Scientist: The target is a DUF721 domain-containing protein from Actinomycetota. Its site mixes exposed hydrocarbon with charged side chains and open backbone, so a binder has to cover greasy patches while compensating polar groups for the water they lose. Our binder is a nanobody.

The target sequence is MNREPEKINPNNNSLGINFKNSKKIENYITNSHYKWAEDVVAGPVLGDTLVVYVDNSRVKKIVQLDEQNLLINIEKNTKISLKNIDIQISNLKQ

The starting nanobody is QVQLQESGGGLVQAGGSLRLSCAASGSTSGILVMGWYRQAPGKEREFVAGILRAGNTNYADSVKGRFTISRDNDTVYLQMNSLKPEDTAVYYCAALVLGGSSPFDFDVYWGQGTQVTVSS

A model of the two together, with the target as the first chain:
């Protein structure tokens, strides 16, 4: 009998994703002045790493160039200290 | 579909070490996070450790400094050192796969569990 996957539940199967911090950072990025902000989707925070989804390698490189500034500005504006951004290429279109 | 197979559990004396493995198979390219939960008899399942594809890690406070999670492609390892009787539990591998268009719409896959027993 094949096991069906579960849906994520923040309280018991999220593998340590910090949903509260993820939401704060999503709000910051959405309202930021980064030229690429509309070209990315902010994803989960795990430990001190933020996942960011992009459509292609060109956007990935643009975000990589701003990585240190983004980490500094996230901390200034949300008080959340991160060490890394993990940029994933994924087709998350509306 | 993702299948997870744990191995490496067993009986060990307090102060000893074990290494758990979890091999993922199937449609594994979409796995964002893999990691471990544990459940002791009569207790709720609790998070132990997680690792992103890029290698970044997160640990429960109760295991920091004693346990190390690592990843080699689609296999995740949990090195458990300085084991205590309170680490006795069934350890479950889990994987999060992005399942839809929302950045938090994950499917969660579970392994069948492997027993770890730490005797005093």

Colleague: Every structure and outcome here is computed from modelled interfaces, and none is measured. Numbering runs sequentially along each chain, with no antibody scheme. The nanobody uses its framework and all three binding loops, CDR1 to CDR3. Each step is compared with the incumbent, the best design so far.

Scientist: Do R53S, F104Y and F106E improve complementarity with the target?

Colleague: No, predicted binding worsens greatly, and no reliable pose emerges. In the incumbent's CDR3, Phe104 lies against target Phe19, Ser22, Gly43 and Pro44, and binder Phe106 against target Ile8, Ile17 and Pro44. Burying a hydroxyl and a charge there is probably costly, though the replacements cannot be judged separately.

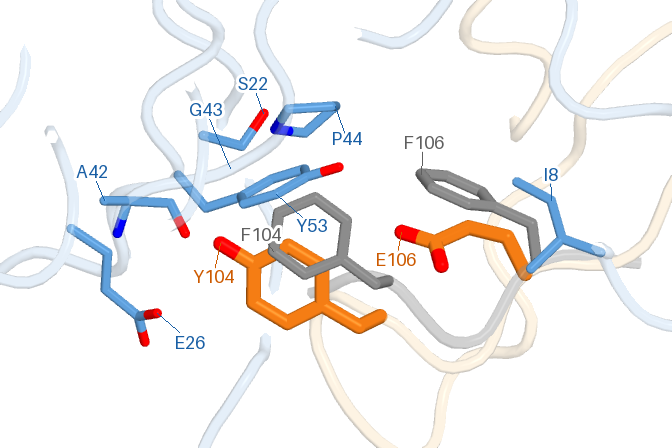
F104Y and F106E, overlaid on the earlier pose near target Ile8, Ser22 and Pro44, with old side chains gray, new ones orange and target residues blue. Throughout, dashed lines are the polar contacts of just the one model drawn; the description keeps to bonds found in a majority of the models.

Scientist: Is D107Y bad news for binding?

Colleague: Yes, the prediction is bad news. Asp107 in CDR3 forms a salt bridge with target Lys7. Tyrosine still touches target Pro5 and Lys7 but has no negative charge, which likely explains the loss.

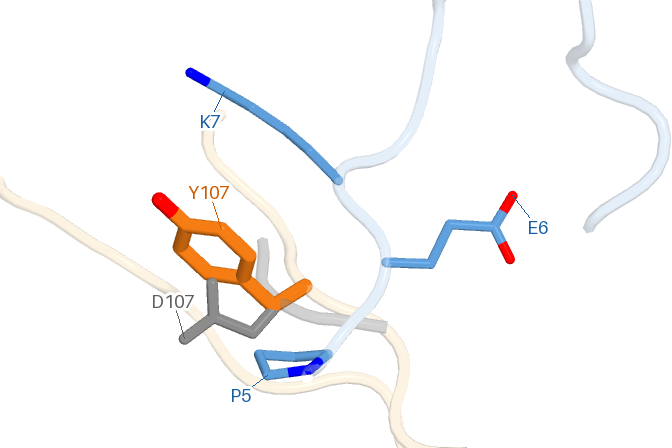
D107Y beside target Pro5, Glu6 and Lys7.

Scientist: Would one expect G35D, A94K and G100L to weaken binding?

Colleague: Yes, much weaker binding is predicted, with no dependable placement. Framework Ala94 rests against target Leu15, which binder Gly35 also grazes. Larger, charged side chains may crowd that leucine, but their effect is mixed with that of G100L in CDR3.

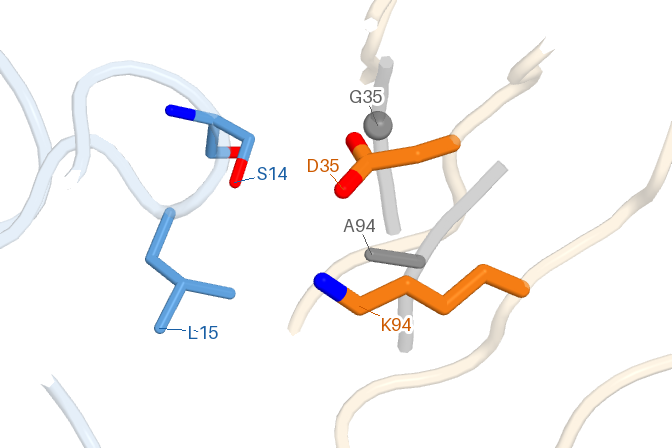
A94K and G35D near target Ser14 and Leu15.

Scientist: Does V108L tend to improve or spoil binding?

Colleague: It tends to spoil it in the model. Like valine, leucine at this CDR3 position makes a backbone hydrogen bond with target Glu6 and meets Ile8 and Asn13. However, binder Leu96 loses target Leu15, so the extra bulk may disturb neighbouring packing.

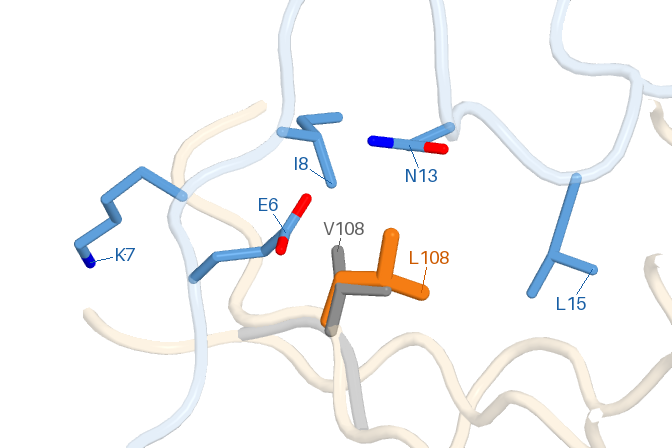
V108L among target Glu6, Ile8, Asn13 and Leu15.

Scientist: What is the impact of R53M, L98P and D107L on predicted binding strength?

Colleague: Predicted strength decreases. In CDR3, proline gives up Leu98's contacts with target Tyr53 and Leu92, and leucine at 107 cannot form the salt bridge with target Lys7. Either loss could matter. Binder position 53 only brushes target Gln88, before and after.

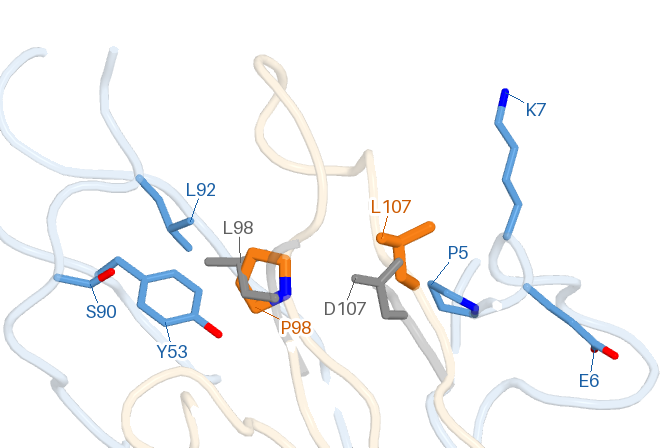
D107L and L98P with target Pro5, Lys7, Tyr53 and Leu92.

Scientist: Do F104W and Y109I improve the fit at the interface?

Colleague: No, modelled binding worsens. Tryptophan keeps phenylalanine's partners, and isoleucine still meets target Pro5. Elsewhere, binder Phe106 loses target Ile17 while other contacts form, so the contacts offer no clear cause.

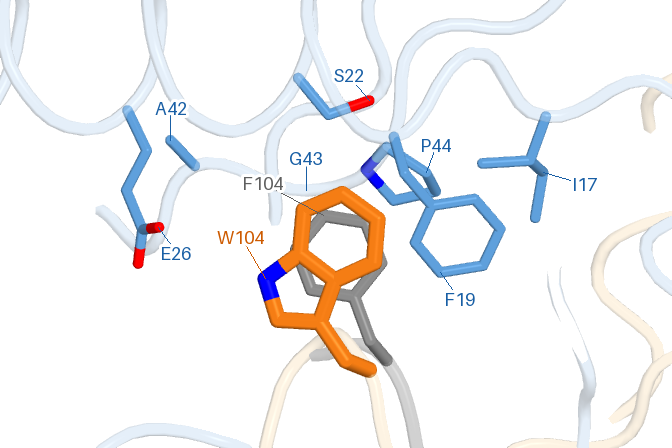
F104W near target Ile17, Phe19, Ser22 and Pro44.

Scientist: Is L96Y bad news for the nanobody?

Colleague: Yes, it is predicted to bind less well. Leu96 in CDR3 touches target Ser14, Leu15 and Ile17. Tyrosine keeps these, reaches Ile8 and hydrogen-bonds to the target backbone from Asn13 to Leu15. The contacts do not explain the decline; a busier interface is not necessarily a better one.

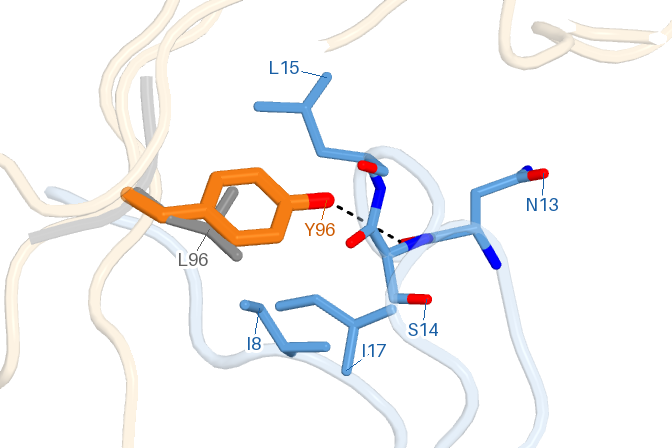
L96Y among target Ile8, Asn13, Ser14, Leu15 and Ile17.

Scientist: Would one expect V33Q with F104A to bind less well than the incumbent?

Colleague: Yes, far weaker binding is predicted, and the pose is uncertain. Alanine removes the ring lying between target Phe19 and Pro44, while glutamine puts a polar group where CDR1's Val33 meets target Leu15. Both plausibly erode hydrophobic packing.

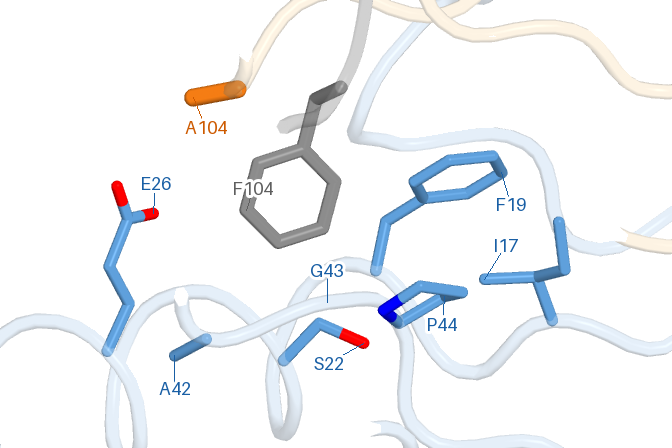
F104A near target Phe19, Ser22, Gly43 and Pro44.

Scientist: Do I51L, L52K and V108G tend to help or spoil binding?

Colleague: They are predicted to spoil it badly, leaving no convincing complex. Leu52 in CDR2 covers target Leu46, Thr49 and Val51, probably a poor setting for lysine's charge. Glycine also removes the side chain touching target Ile8, so blame cannot be assigned. Binder Ile51 has little contact to lose.

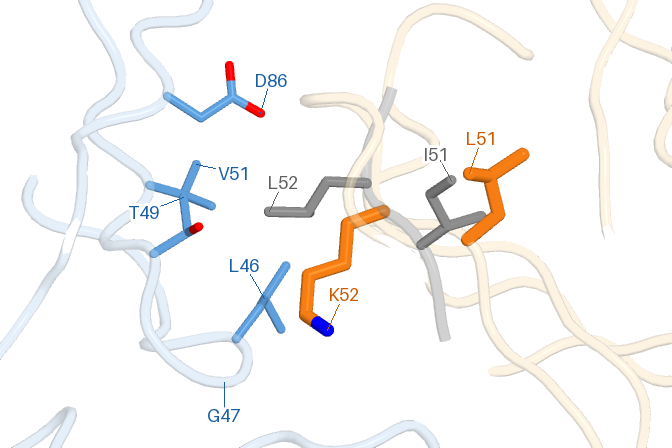
L52K and I51L near target Leu46, Thr49 and Val51.

Scientist: Identify the impact of F104D, D107G and Y109F.

Colleague: Computed binding strength falls sharply, without a trustworthy pose. CDR3 trades a well-packed ring for a carboxylate, gives up the partner of target Lys7 and loses a hydroxyl at 109. The first two seem the likelier causes.

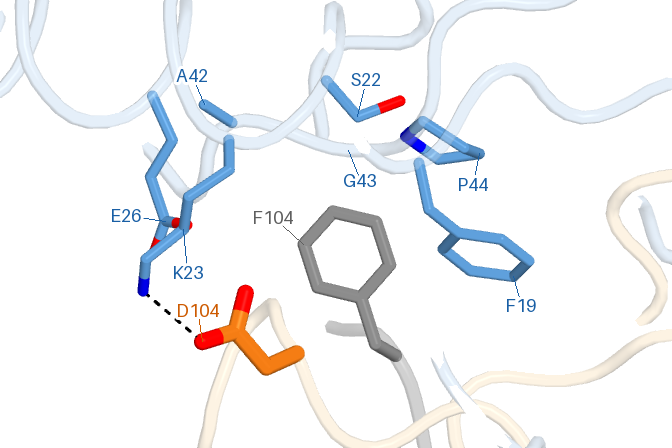
F104D near target Phe19, Lys23, Glu26 and Pro44.

Scientist: Does N58G improve complementarity?

Colleague: No, predicted binding worsens. Asn58 in CDR2 sits against target Leu46 and Gly47, which glycine hardly reaches. A side chain appears useful for filling this space.

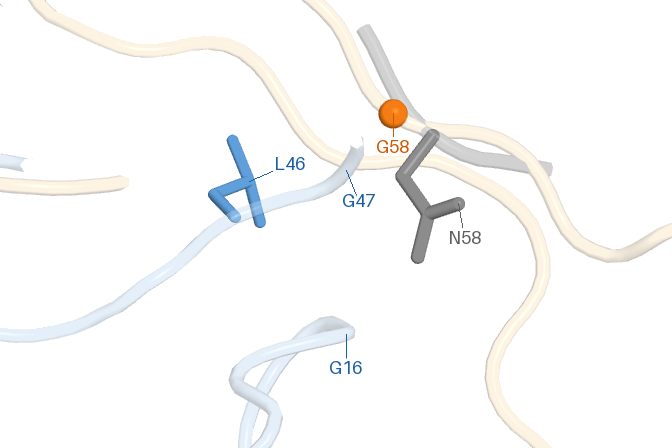
N58G beside target Gly16, Leu46 and Gly47.

Scientist: Are A54D and L98I bad news for binding?

Colleague: Yes, very bad news in the prediction, which finds no secure pose. Ala54 in CDR2 skims target Asp86, so another aspartate might be repelled. Isoleucine branches closer to the backbone than leucine and might fit target Tyr53 and Leu92 poorly. Neither idea is tested alone.

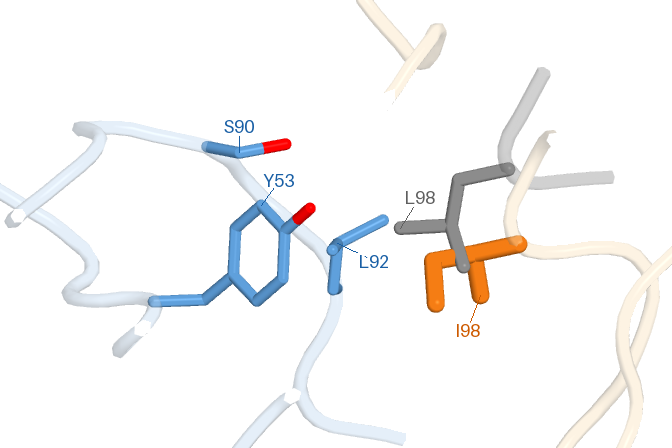
L98I near target Tyr53, Ser90 and Leu92.

Scientist: Is the S101R variant predicted to bind less well than the incumbent?

Colleague: No, better binding is predicted, and this becomes the incumbent. Ser101 in CDR3 only grazes target Leu92 and Lys93. The longer arginine hydrogen-bonds to the backbone of target Gln94, which may help, and binder Val108 gains packing against target Glu6.

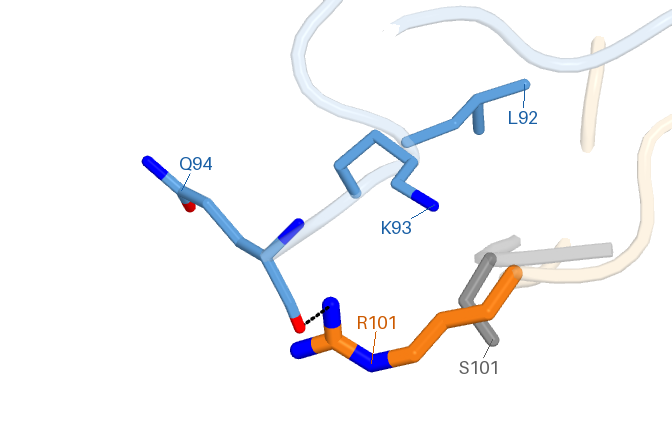
S101R beside target Leu92, Lys93 and Gln94.

Scientist: Does Y109I alone tend to improve or spoil binding?

Colleague: It spoils predicted binding severely. Both side chains touch target Pro5 from the end of CDR3, so the contacts leave the drop unexplained. Perhaps a flat aromatic face covers the proline ring better than a branched chain can.

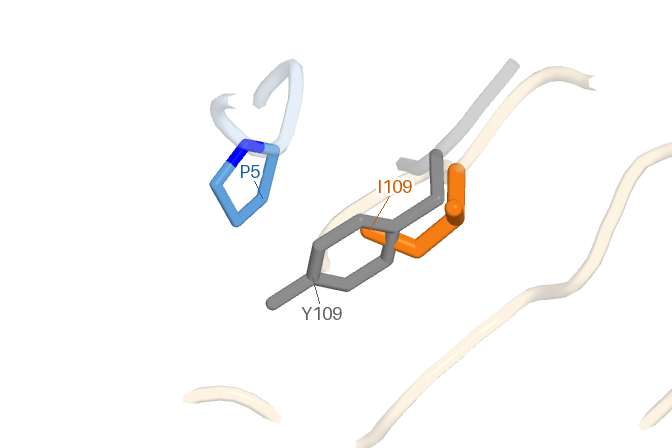
Y109I beside target Pro5.

Scientist: What does N56F do to computed binding strength?

Colleague: Predicted strength increases, and the replacement is kept alongside S101R. Asn56 in CDR2 hydrogen-bonds to target Thr49. Phenylalanine forfeits that bond but spreads across target Thr49, Asn84 and Asp86. Polar residues also have carbon surfaces, and the broader coverage apparently outweighs the lost bond.

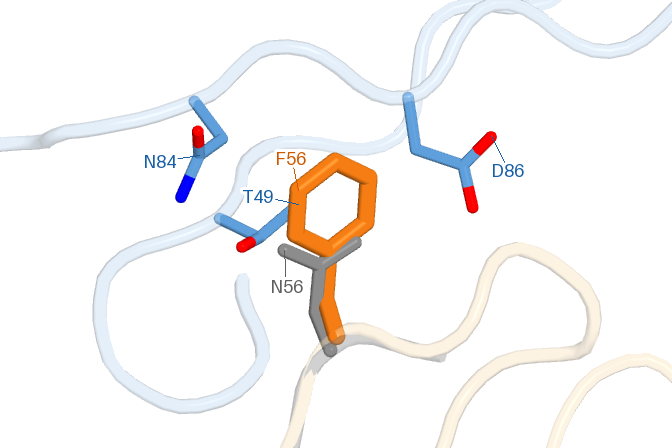
N56F with target Thr49, Asn84 and Asp86.

Scientist: Do L32V, G35R and R101G improve complementarity?

Colleague: Yes, modelled binding improves, and all three enter the incumbent. Leu32 in CDR1 makes only glancing contacts by this stage, whereas valine settles against target Val51 and Tyr53, its backbone bonding to target Gln88. Binder Ala54 also gains a backbone hydrogen bond to target Asp86, although binder Val33 and Tyr37 lose some packing. The smaller valine may let the loops sit closer. Binder Arg35 and Gly101 scarcely touch the target, but no single replacement can take the credit.

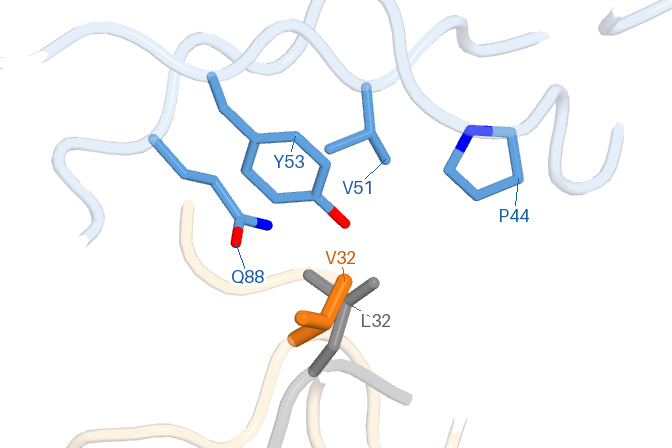
L32V among target Pro44, Val51, Tyr53 and Gln88.

Scientist: Are N58H and G101R bad news for binding?

Colleague: No, the prediction is good news, and both are kept. The incumbent's Asn58 rests only on target Gly47, while histidine also covers Leu46, and binder Leu52 regains that same leucine. The restored Arg101 merely brushes target Leu92, without its earlier hydrogen bond. This suggests a gain in CDR2 packing, though the replacements are not separated.

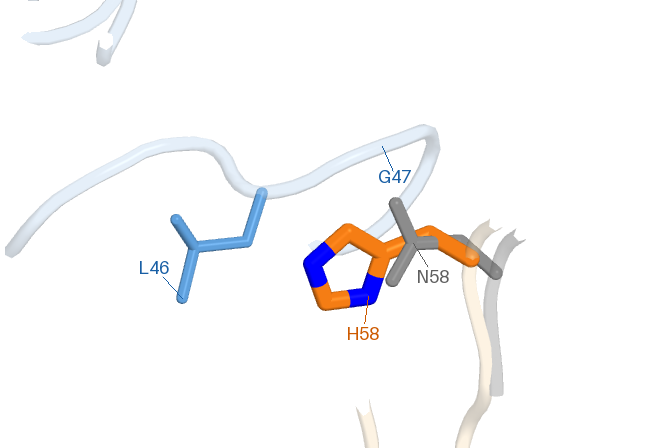
N58H beside target Leu46 and Gly47.

Scientist: Would one expect Y109K to bind less well than the incumbent?

Colleague: Yes, predicted binding is far weaker. Lysine fails to hold tyrosine's contact with target Pro5. Binder Asp107 also loses that proline, and binder Phe106 loses its backbone hydrogen bond with target Ile8. The tyrosine may help keep this stretch of CDR3 aligned.

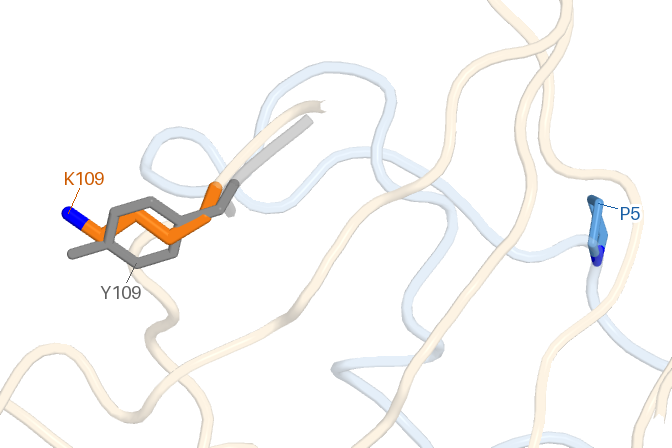
Y109K near target Pro5.

Scientist: Which design is best overall?

Colleague: The one carrying L32V, G35R, N56F, N58H and S101R. It is predicted to bind far better than the start, with a confidently modelled interface.

Its sequence is QVQLQESGGGLVQAGGSLRLSCAASGSTSGIVVMRWYRQAPGKEREFVAGILRAGFTHYADSVKGRFTISRDNDTVYLQMNSLKPEDTAVYYCAALVLGGRSPFDFDVYWGQGTQVTVSS

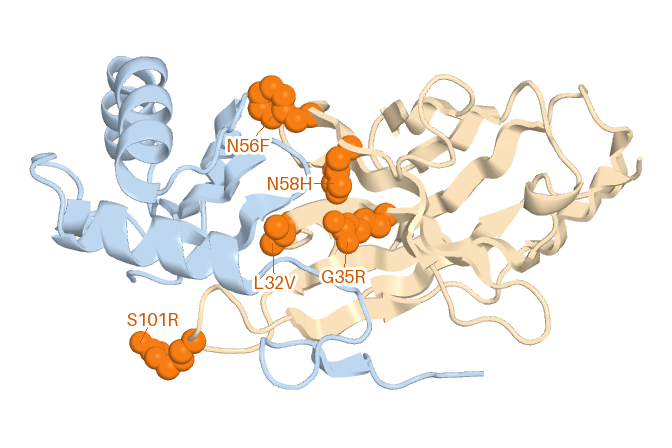
The whole final complex, with the target pale blue, the binder pale orange and side chains that differ from the start as orange spheres.

Scientist: What does this target want from a binder?

Colleague: The predictions favor a CDR3 whose backbone pairs with target Glu6 and Ile8. Single replacements there support aspartate at binder position 107 for target Lys7, compact valine at 108, tyrosine at 109 for target Pro5, and leucine at 96 for target Leu15. Combined replacements suggest, less firmly, keeping binder Phe104 and Phe106 around target Pro44, and leucines at binder positions 52 and 98.

In CDR2, they favor phenylalanine at 56 over target Thr49, Asn84 and Asp86, and a side chain at 58 that covers target Leu46 and Gly47. Histidine there and valine at 32 in CDR1 both belong to improved designs, though neither is tested alone.

They disfavor losing the salt bridge, enlarging binder positions 96 or 108, and swapping packed hydrophobic side chains for charged or tiny ones. Added charge appears acceptable at some lightly contacting positions, as with the binder's arginines at 35 and 101.